Target, an SRPBCC family protein from Ferrovibrio sp.: MKSTDAGGDESAFVITRVVDAPRELVWRMYTQADHLKNWFGPKGFPMTHCSMDLRVGGMFHYCLQMPGGGSEMWGRWIFRAIEPPRRLVTVTSFSDAEGGVTRHPLAPGWPLHMLGETLFDDEADGKTRITVTTTALDASEAEIATFKGGFASMTQGWSGTFQQFSDYLATLK

Starting nanobody, numbered sequentially along the chain: QVQLQESGGGLVQAGGSLRLSCAASGNINSDDPSGWYRQAPGKEREFVAAINNILYIFYADSVKGRFTISRDNAKNTVYLQMNSLKPEDTAVYYCASGGFEYWGQGTQVTVSS

The predicted pose of the binder on its target:
């Protein structure tokens, strides 16, 4: 599967960022639980559960929790393709604590599953260009419309998460 | 420097509604989460609600279904719509932003029975 062009598929969400690290390190940051727990998610929401079974059909299962306890939000990735160090394909969803699929607890029209593709391309000066493409998977017309309506929020969320990525990367140097 | 100012508190009878606002001044990253906490006399400050985007919204169990958090990034303002208020909701409500690095001084909400 190749990356989708945002100009050719209006129902696909696409975001691209260049990060100051070689592809092999960026790949590890995306595929190792010990790295993911330090950057994946919004600022101020610690990852309190983080388990990784990195194989096709395996699951990354995580929990983001409010500081000081209380409300939780669980999610999961099921890996569809793992092509180190250049390509990762996942089916993503919200989840319960046991790894089961759940709908978004507050947005009933949100698609149950999303298909994610993350590409890691070499850039000049030892940097990496990360391209994340997300589509609603097996979704109704109404769910696709809801998903498209969320693109600005997804841009905000990924922008914050990529800032966490960059901050964490700085601690590794 | 970031400054947060809450408004919209006051006295309301049980069953009533209030809408709190939290306006941020200064350079705040609108990509970072914002939220509301509250503190009743003699109690610890407790979480009420937080928002990053439409995909990541969190509520304390005690307010789910009654309170709604929202954000207007163009105005650097976070809102808390509080419906079906109960005396147990009486507290000083604090806004937090910038991934909970910055806090307001609080606004009093008093719910009479």
């Amino acid at each position: 599967m190749k990356s989708t062009d945002a100009g050719g598929d209006e129902s696909a969400f696409v975001i691209t960022r260049v990060v100051d690290a070689p592809r092999e390190l960026v790949w590890r940051m995306y595929t190792q639980a010990d790295h993911l727990k330090n950057w994946f998610g919004p600022k101020g929401f610690p990852m309190t559960h983080c388990s990784m079974d990195l194989r096709v059909g395996g699951m990354f299962h995580y929990c983001l929790q409010m500081p000081g306890g209380g409300s939780e939000m669980w999610g999961r990735w099921i890996f569809r393709a793992i092509e180190p160090p250049r390509r990762l394909v996942t089916v993503t969803s919200f989840s319960d604590a046991e790894g089961g699929v759940t709908r978004h607890p507050l947005a009933p029209g949100w698609p149950l599953h999303m298909l994610g593709e993350t590409l890691f391309d070499d850039e000049a000066d030892g940097k990496t260009r990360i391209t994340v493409t997300t589509t609603a998977l097996d979704a109704s017309e109404a769910e696709i419309a809801t998903f498209k309506g969320g693109f600005a929020s997804m841009t905000q969320g990924w922008s914050g998460t990529f800032q966490q990525f960059s901050d964490y990367l700085a601690t590794l140097k | 420097q970031v400054q947060l100012q809450e408004s919209g508190g006051g006295l309301v009878q049980a069953g009533g509604s209030l809408r709190l606002s939290c306006a941020a001044s200064g350079n705040i990253n609108s990509d970072d989460p914002s939220g509301w906490y509250r503190q009743a006399p003699g109690k610890e400050r407790e979480f009420v609600a937080a928002i990053n985007n439409i995909l990541y919204i969190f509520y304390a169990d005690s307010v789910k279904g009654r309170f709604t958090i929202s954000r207007d990034n163009a105005k650097n303002t976070v809102y808390l719509q509080m419906n079906s208020l109960k005396p147990e909701d009486t507290a000083v409500y604090y806004c937090a932003s910038g991934g909970f690095e910055y806090w307001g001084q609080g606004t009093q909400v008093t719910v009479s029975s």

All structures and binding effects here, however plausible, are computed predictions rather than measurements.

## Candidate 1: N53V

Binder N53, in CDR2, rests against target S153 and hydrogen bonds to its backbone. N53V appears strongly detrimental to predicted binding and is dropped. No reliable pose emerges, possibly because valine's side chain cannot make that bond.

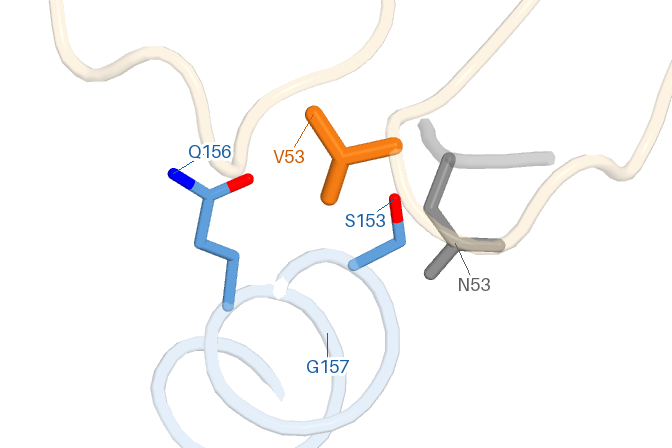
N53V near target S153, Q156 and G157, with the old side chain gray, the new one orange and target residues blue. In every panel, a dashed line is a polar contact in that particular model; only those that persist from model to model count as bonds in the text.

## Candidate 2: D31S/N52Q

Binder D31, in CDR1, lies against target Q156 and S159. N52, in CDR2, touches target P42 and bonds to Q156 through its own backbone. The model output for D31S/N52Q is improved binding, making this the best design so far.

S31 keeps both neighbors and adds a hydrogen bond to the Q156 backbone, while Q52 retains only P42. Binder Y37 also gains a bond to the backbone of target P67, and several other contacts shift. A small hydroxyl may suit the target helix better than a carboxylate, but neither edit is tested alone.

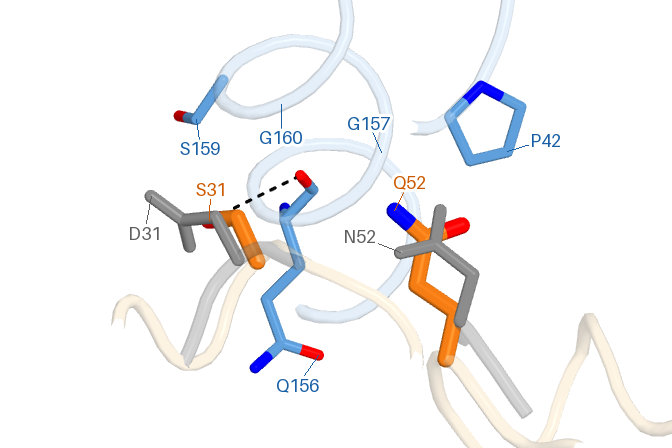
D31S/N52Q with target P42, Q156 and S159.

## Candidate 3: G99Q

Binder G99, in CDR3, only grazes target K43 and G44. The sequence containing G99Q is predicted to bind far more loosely and is discarded. The model cannot place it with confidence. The loop may need glycine's small size or backbone freedom.

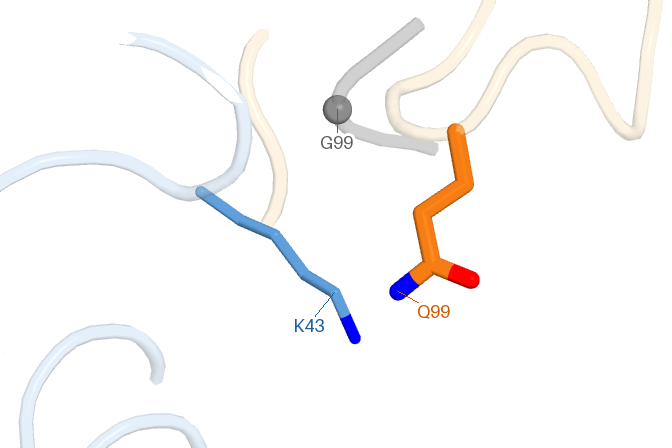
G99Q beside target K43.

## Candidate 4: S30E/Y56H

Binder S30, in CDR1, bonds through its backbone to target Q156, and Y56, in CDR2, leans on target M73. Predicted affinity after S30E/Y56H stands about level with that of the best design so far, which is retained.

E30 preserves the bond, as suits a main-chain interaction. H56 hardly reaches M73, while binder L55 picks up target G150. Either both edits matter little or their effects cancel.

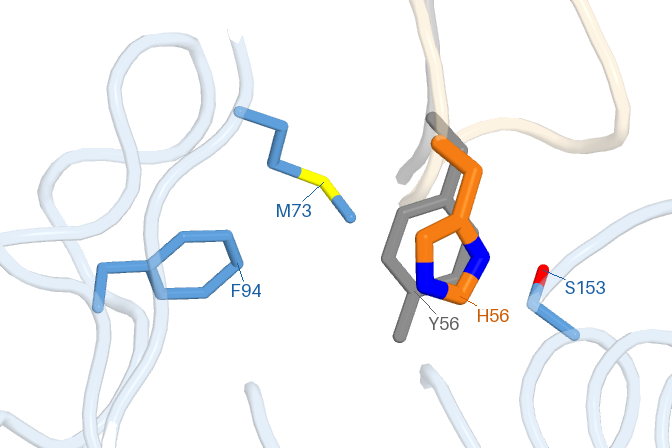
Y56H with target M73, F94 and S153.

## Candidate 5: I57L

Binder I57, in CDR2, makes a hydrophobic contact with target L106. Once I57L is introduced, the modelled binder becomes neither noticeably tighter nor weaker, and isoleucine stays. Leucine only brushes L106, suggesting that a close fit here contributes little.

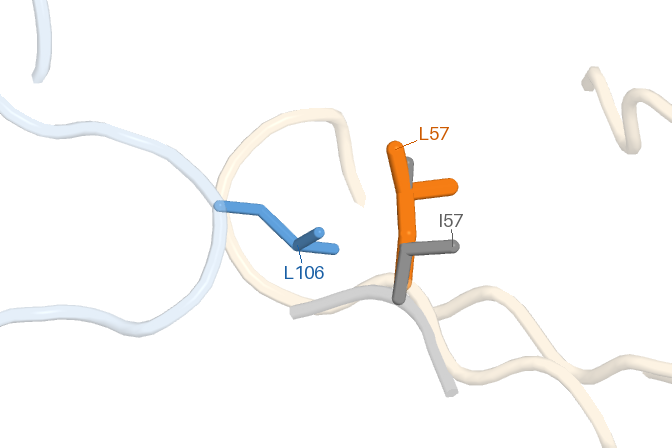
I57L beside target L106.

## Candidate 6: N53R

Binder N53 still holds its hydrogen bond to the backbone of target S153. It seems that N53R, placed in the best design so far, is highly unfavorable to predicted binding, and it is rejected. No credible complex results. Arginine can donate hydrogen bonds, so this failure and valine's together suggest that length and shape matter as well as polarity.

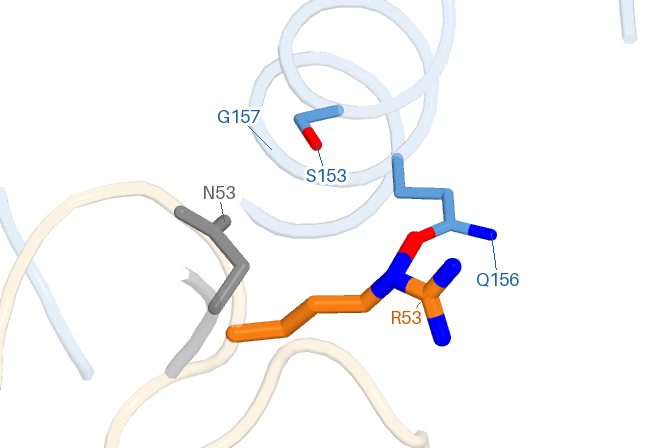
N53R near target S153, Q156 and G157.

## Candidate 7: N53G/L55A

Binder N53 bonds to target S153. Nearby in CDR2, L55 sits against target W110 and S153 and bonds through its backbone to H104. N53G/L55A appears detrimental to predicted binding and is not kept.

G53 scarcely meets target S153 and Q156, and A55 only skims M73 and F94. Binder I54 takes over the H104 bond and the W110 contact. That rearrangement probably falls short of replacing the lost amide and hydrophobic bulk, though the cost of each edit is unknown.

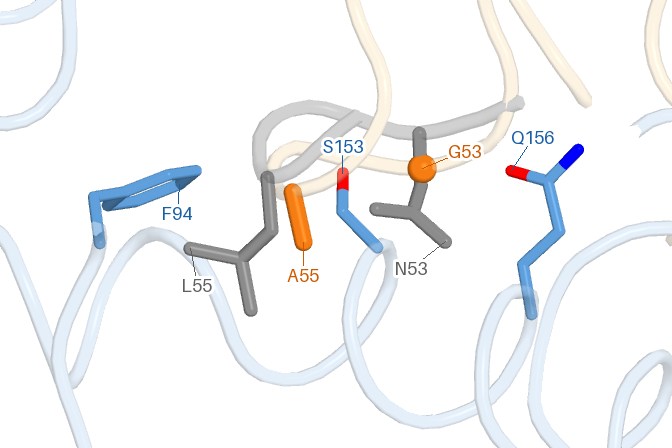
N53G/L55A with target F94, S153 and Q156, the old binder overlaid on the new pose.

## Candidate 8: Y56F

The ring of binder Y56 lies against target M73. For Y56F, the model gives improved binding, and this becomes the best design so far. F56 touches the same methionine, so the contacts do not explain the gain. Shedding a hydroxyl beside a nonpolar side chain may help.

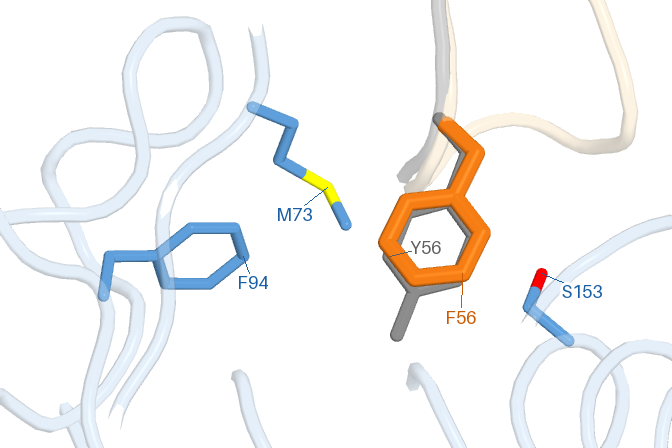
Y56F with target M73, F94 and S153.

## Candidate 9: L55K/G99A

Binder L55 contacts target H104, W110 and S153, while G99 sits at the edge of target K43 and G44. The sequence containing L55K/G99A is expected to bind much more loosely and is set aside.

K55 moves against target F94, binder I54 again takes over H104 and W110, and A99 presses on target K43. The bond from binder Y37 to target P67 disappears. A charge among aromatic residues could be costly, as could a side chain at 99, and the pair does not separate these explanations.

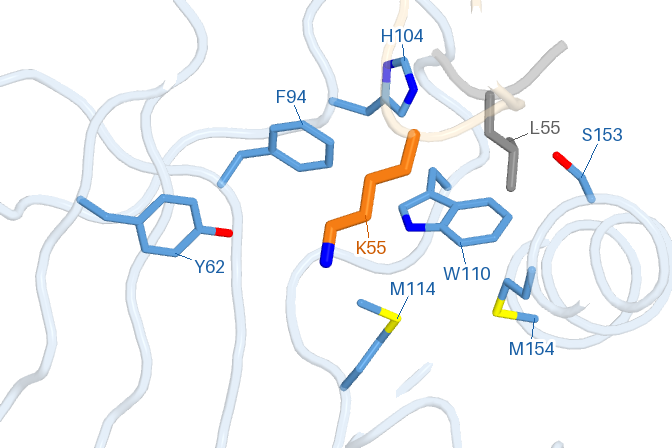
L55K among target F94, H104, W110 and S153.

## Candidate 10: D32Q/P33L

In CDR1, binder D32 touches target K43, and P33 nestles against target P42 and F45. Predicted affinity after D32Q/P33L stands far below that of the best design so far, so neither edit is kept. The pose is too uncertain to interpret. Losing a negative charge near lysine, losing proline's rigidity, or both could be responsible.

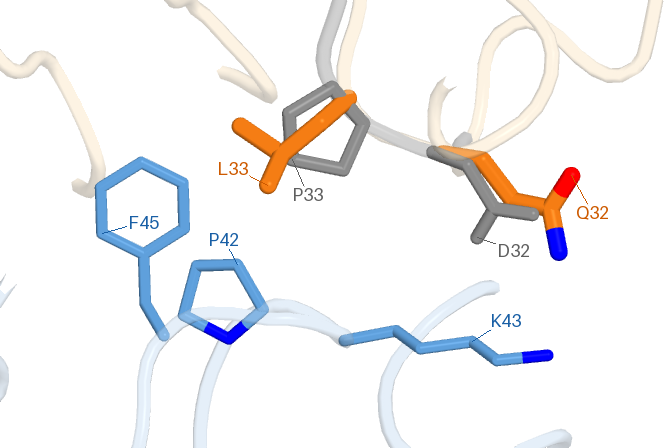
D32Q/P33L with target P42, K43 and F45.

## Candidate 11: N53Y/E101W

Binder N53 bonds to the backbone of target S153, and E101, in CDR3, forms a salt bridge with target K43. With N53Y/E101W introduced, the design becomes a much weaker binder in the model and is dropped. No dependable pose is found. Bulky rings replace two polar partners, but since other changes at 53 do as much harm alone, this says little about E101.

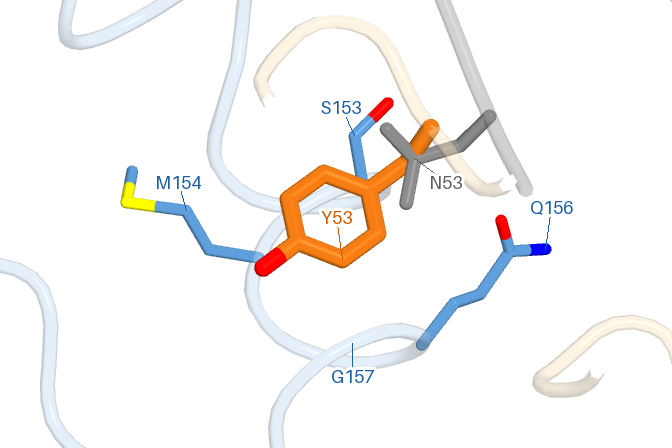
N53Y near target S153, M154, Q156 and G157.

## Candidate 12: S31N

Binder S31 touches target Q156 and S159 and hydrogen bonds to the Q156 backbone. S31N seems roughly inconsequential for predicted binding, and serine remains. N31 touches only Q156 and lacks the bond, which suggests that this bond is dispensable and may not explain the gain in candidate 2.

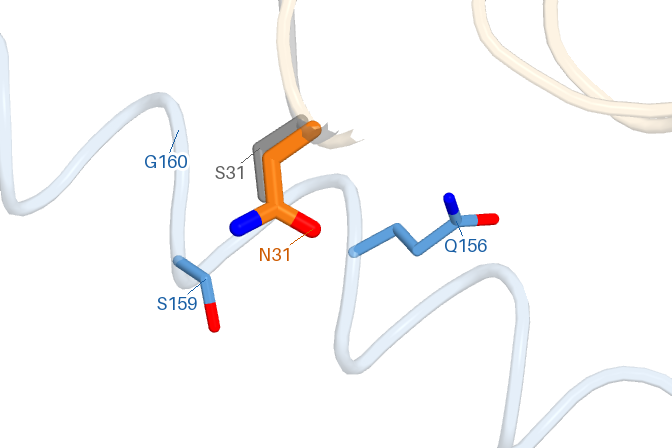
S31N with target Q156, S159 and G160.

## Candidate 13: S31T/F100Y

Binder S31 meets target Q156 and S159, while F100, in CDR3, covers target G44, F45 and P67. S31T/F100Y appears very detrimental to predicted binding and is discarded.

T31 keeps both neighbors without the hydrogen bond, and Y100 retains only P67. Since S31N loses that bond harmlessly, a hydroxyl displacing the ring at 100 is a plausible cause. Threonine's branching cannot be ruled out.

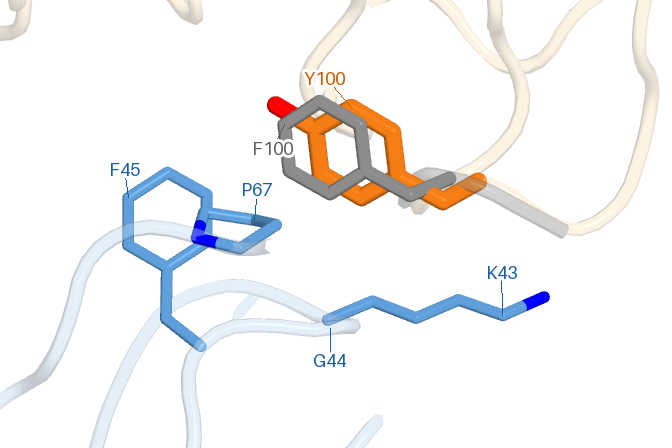
F100Y with target K43, G44, F45 and P67.

## Candidate 14: F56Y/F58L

In CDR2, binder F56 touches target M73, and F58 spans target F45, M66, S71 and M73. The model reports improved binding for F56Y/F58L, the new best design so far.

Y56 still meets M73, L58 keeps just F45 and M73, and binder F100 loses target P67. With tyrosine restored, this design differs from candidate 2 only by F58L, which points to leucine as the source of the gain. A smaller hydrophobic side chain may fit more comfortably, despite touching less.

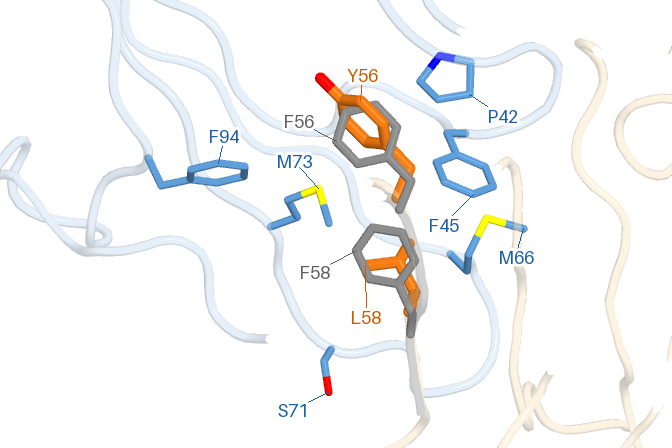
F56Y/F58L with target F45, M66, S71 and M73.

## Candidate 15: P33A/L58F

Binder P33 contacts target P42, K43 and F45, and L58 lies against target F45 and M73. The sequence containing P33A/L58F is predicted to bind far more loosely and is rejected.

A33 reaches only F45, while F58 regains target M66 and S71. Undoing F58L probably explains part of the loss, and giving up proline's fit and stiffness may add to it.

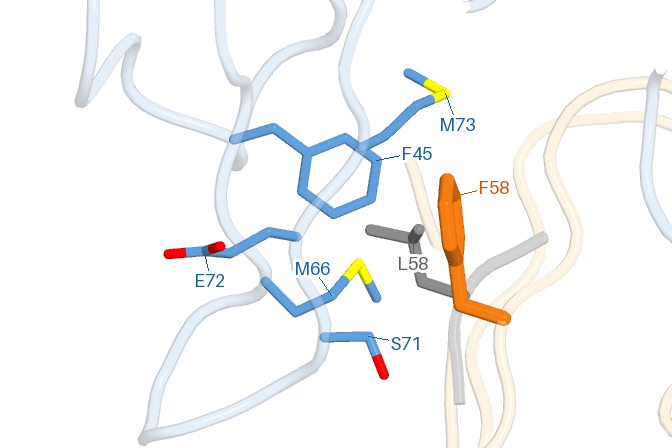
L58F with target F45, M66, S71 and M73.

## The resulting design

Candidate 14 is the best overall, carrying D31S/N52Q/F58L. Its predicted binding is far better than that of the starting nanobody, with moderate confidence in the interface.

Final sequence: QVQLQESGGGLVQAGGSLRLSCAASGNINSSDPSGWYRQAPGKEREFVAAIQNILYILYADSVKGRFTISRDNAKNTVYLQMNSLKPEDTAVYYCASGGFEYWGQGTQVTVSS

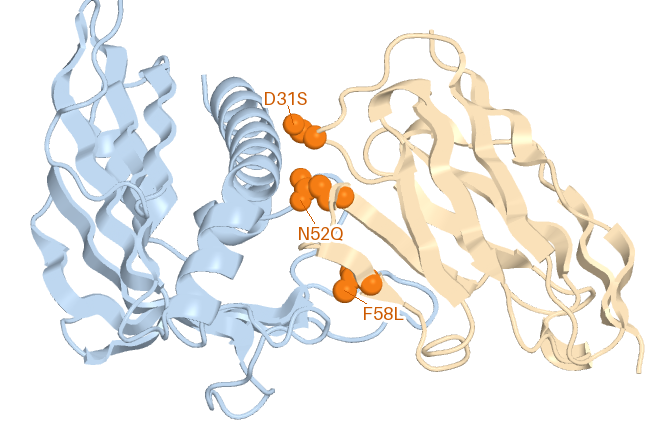
The final complex, with the target pale blue, the binder pale orange and side chains that differ from the start as orange spheres.

## What the target wants

The predictions favor asparagine at binder 53, bonded to the backbone of target S153, and glycine at 99. These have the clearest support, since single edits at either position are very costly. Around target F45 and M73, they favor leucine over phenylalanine at binder 58. Phenylalanine improves on tyrosine at 56 alongside F58, but is untested with L58.

Paired edits give weaker support for keeping binder L55 against target W110, P33 against P42 and F45, F100 by M66, and the acidic D32 and E101 near K43. The predictions also favor S31 and Q52 together, while positions 30, 31 and 57 tolerate some change.

The changes to avoid, on these predictions, are replacing N53, enlarging G99 and, less certainly, removing P33, shrinking or charging L55, or adding a hydroxyl to F100.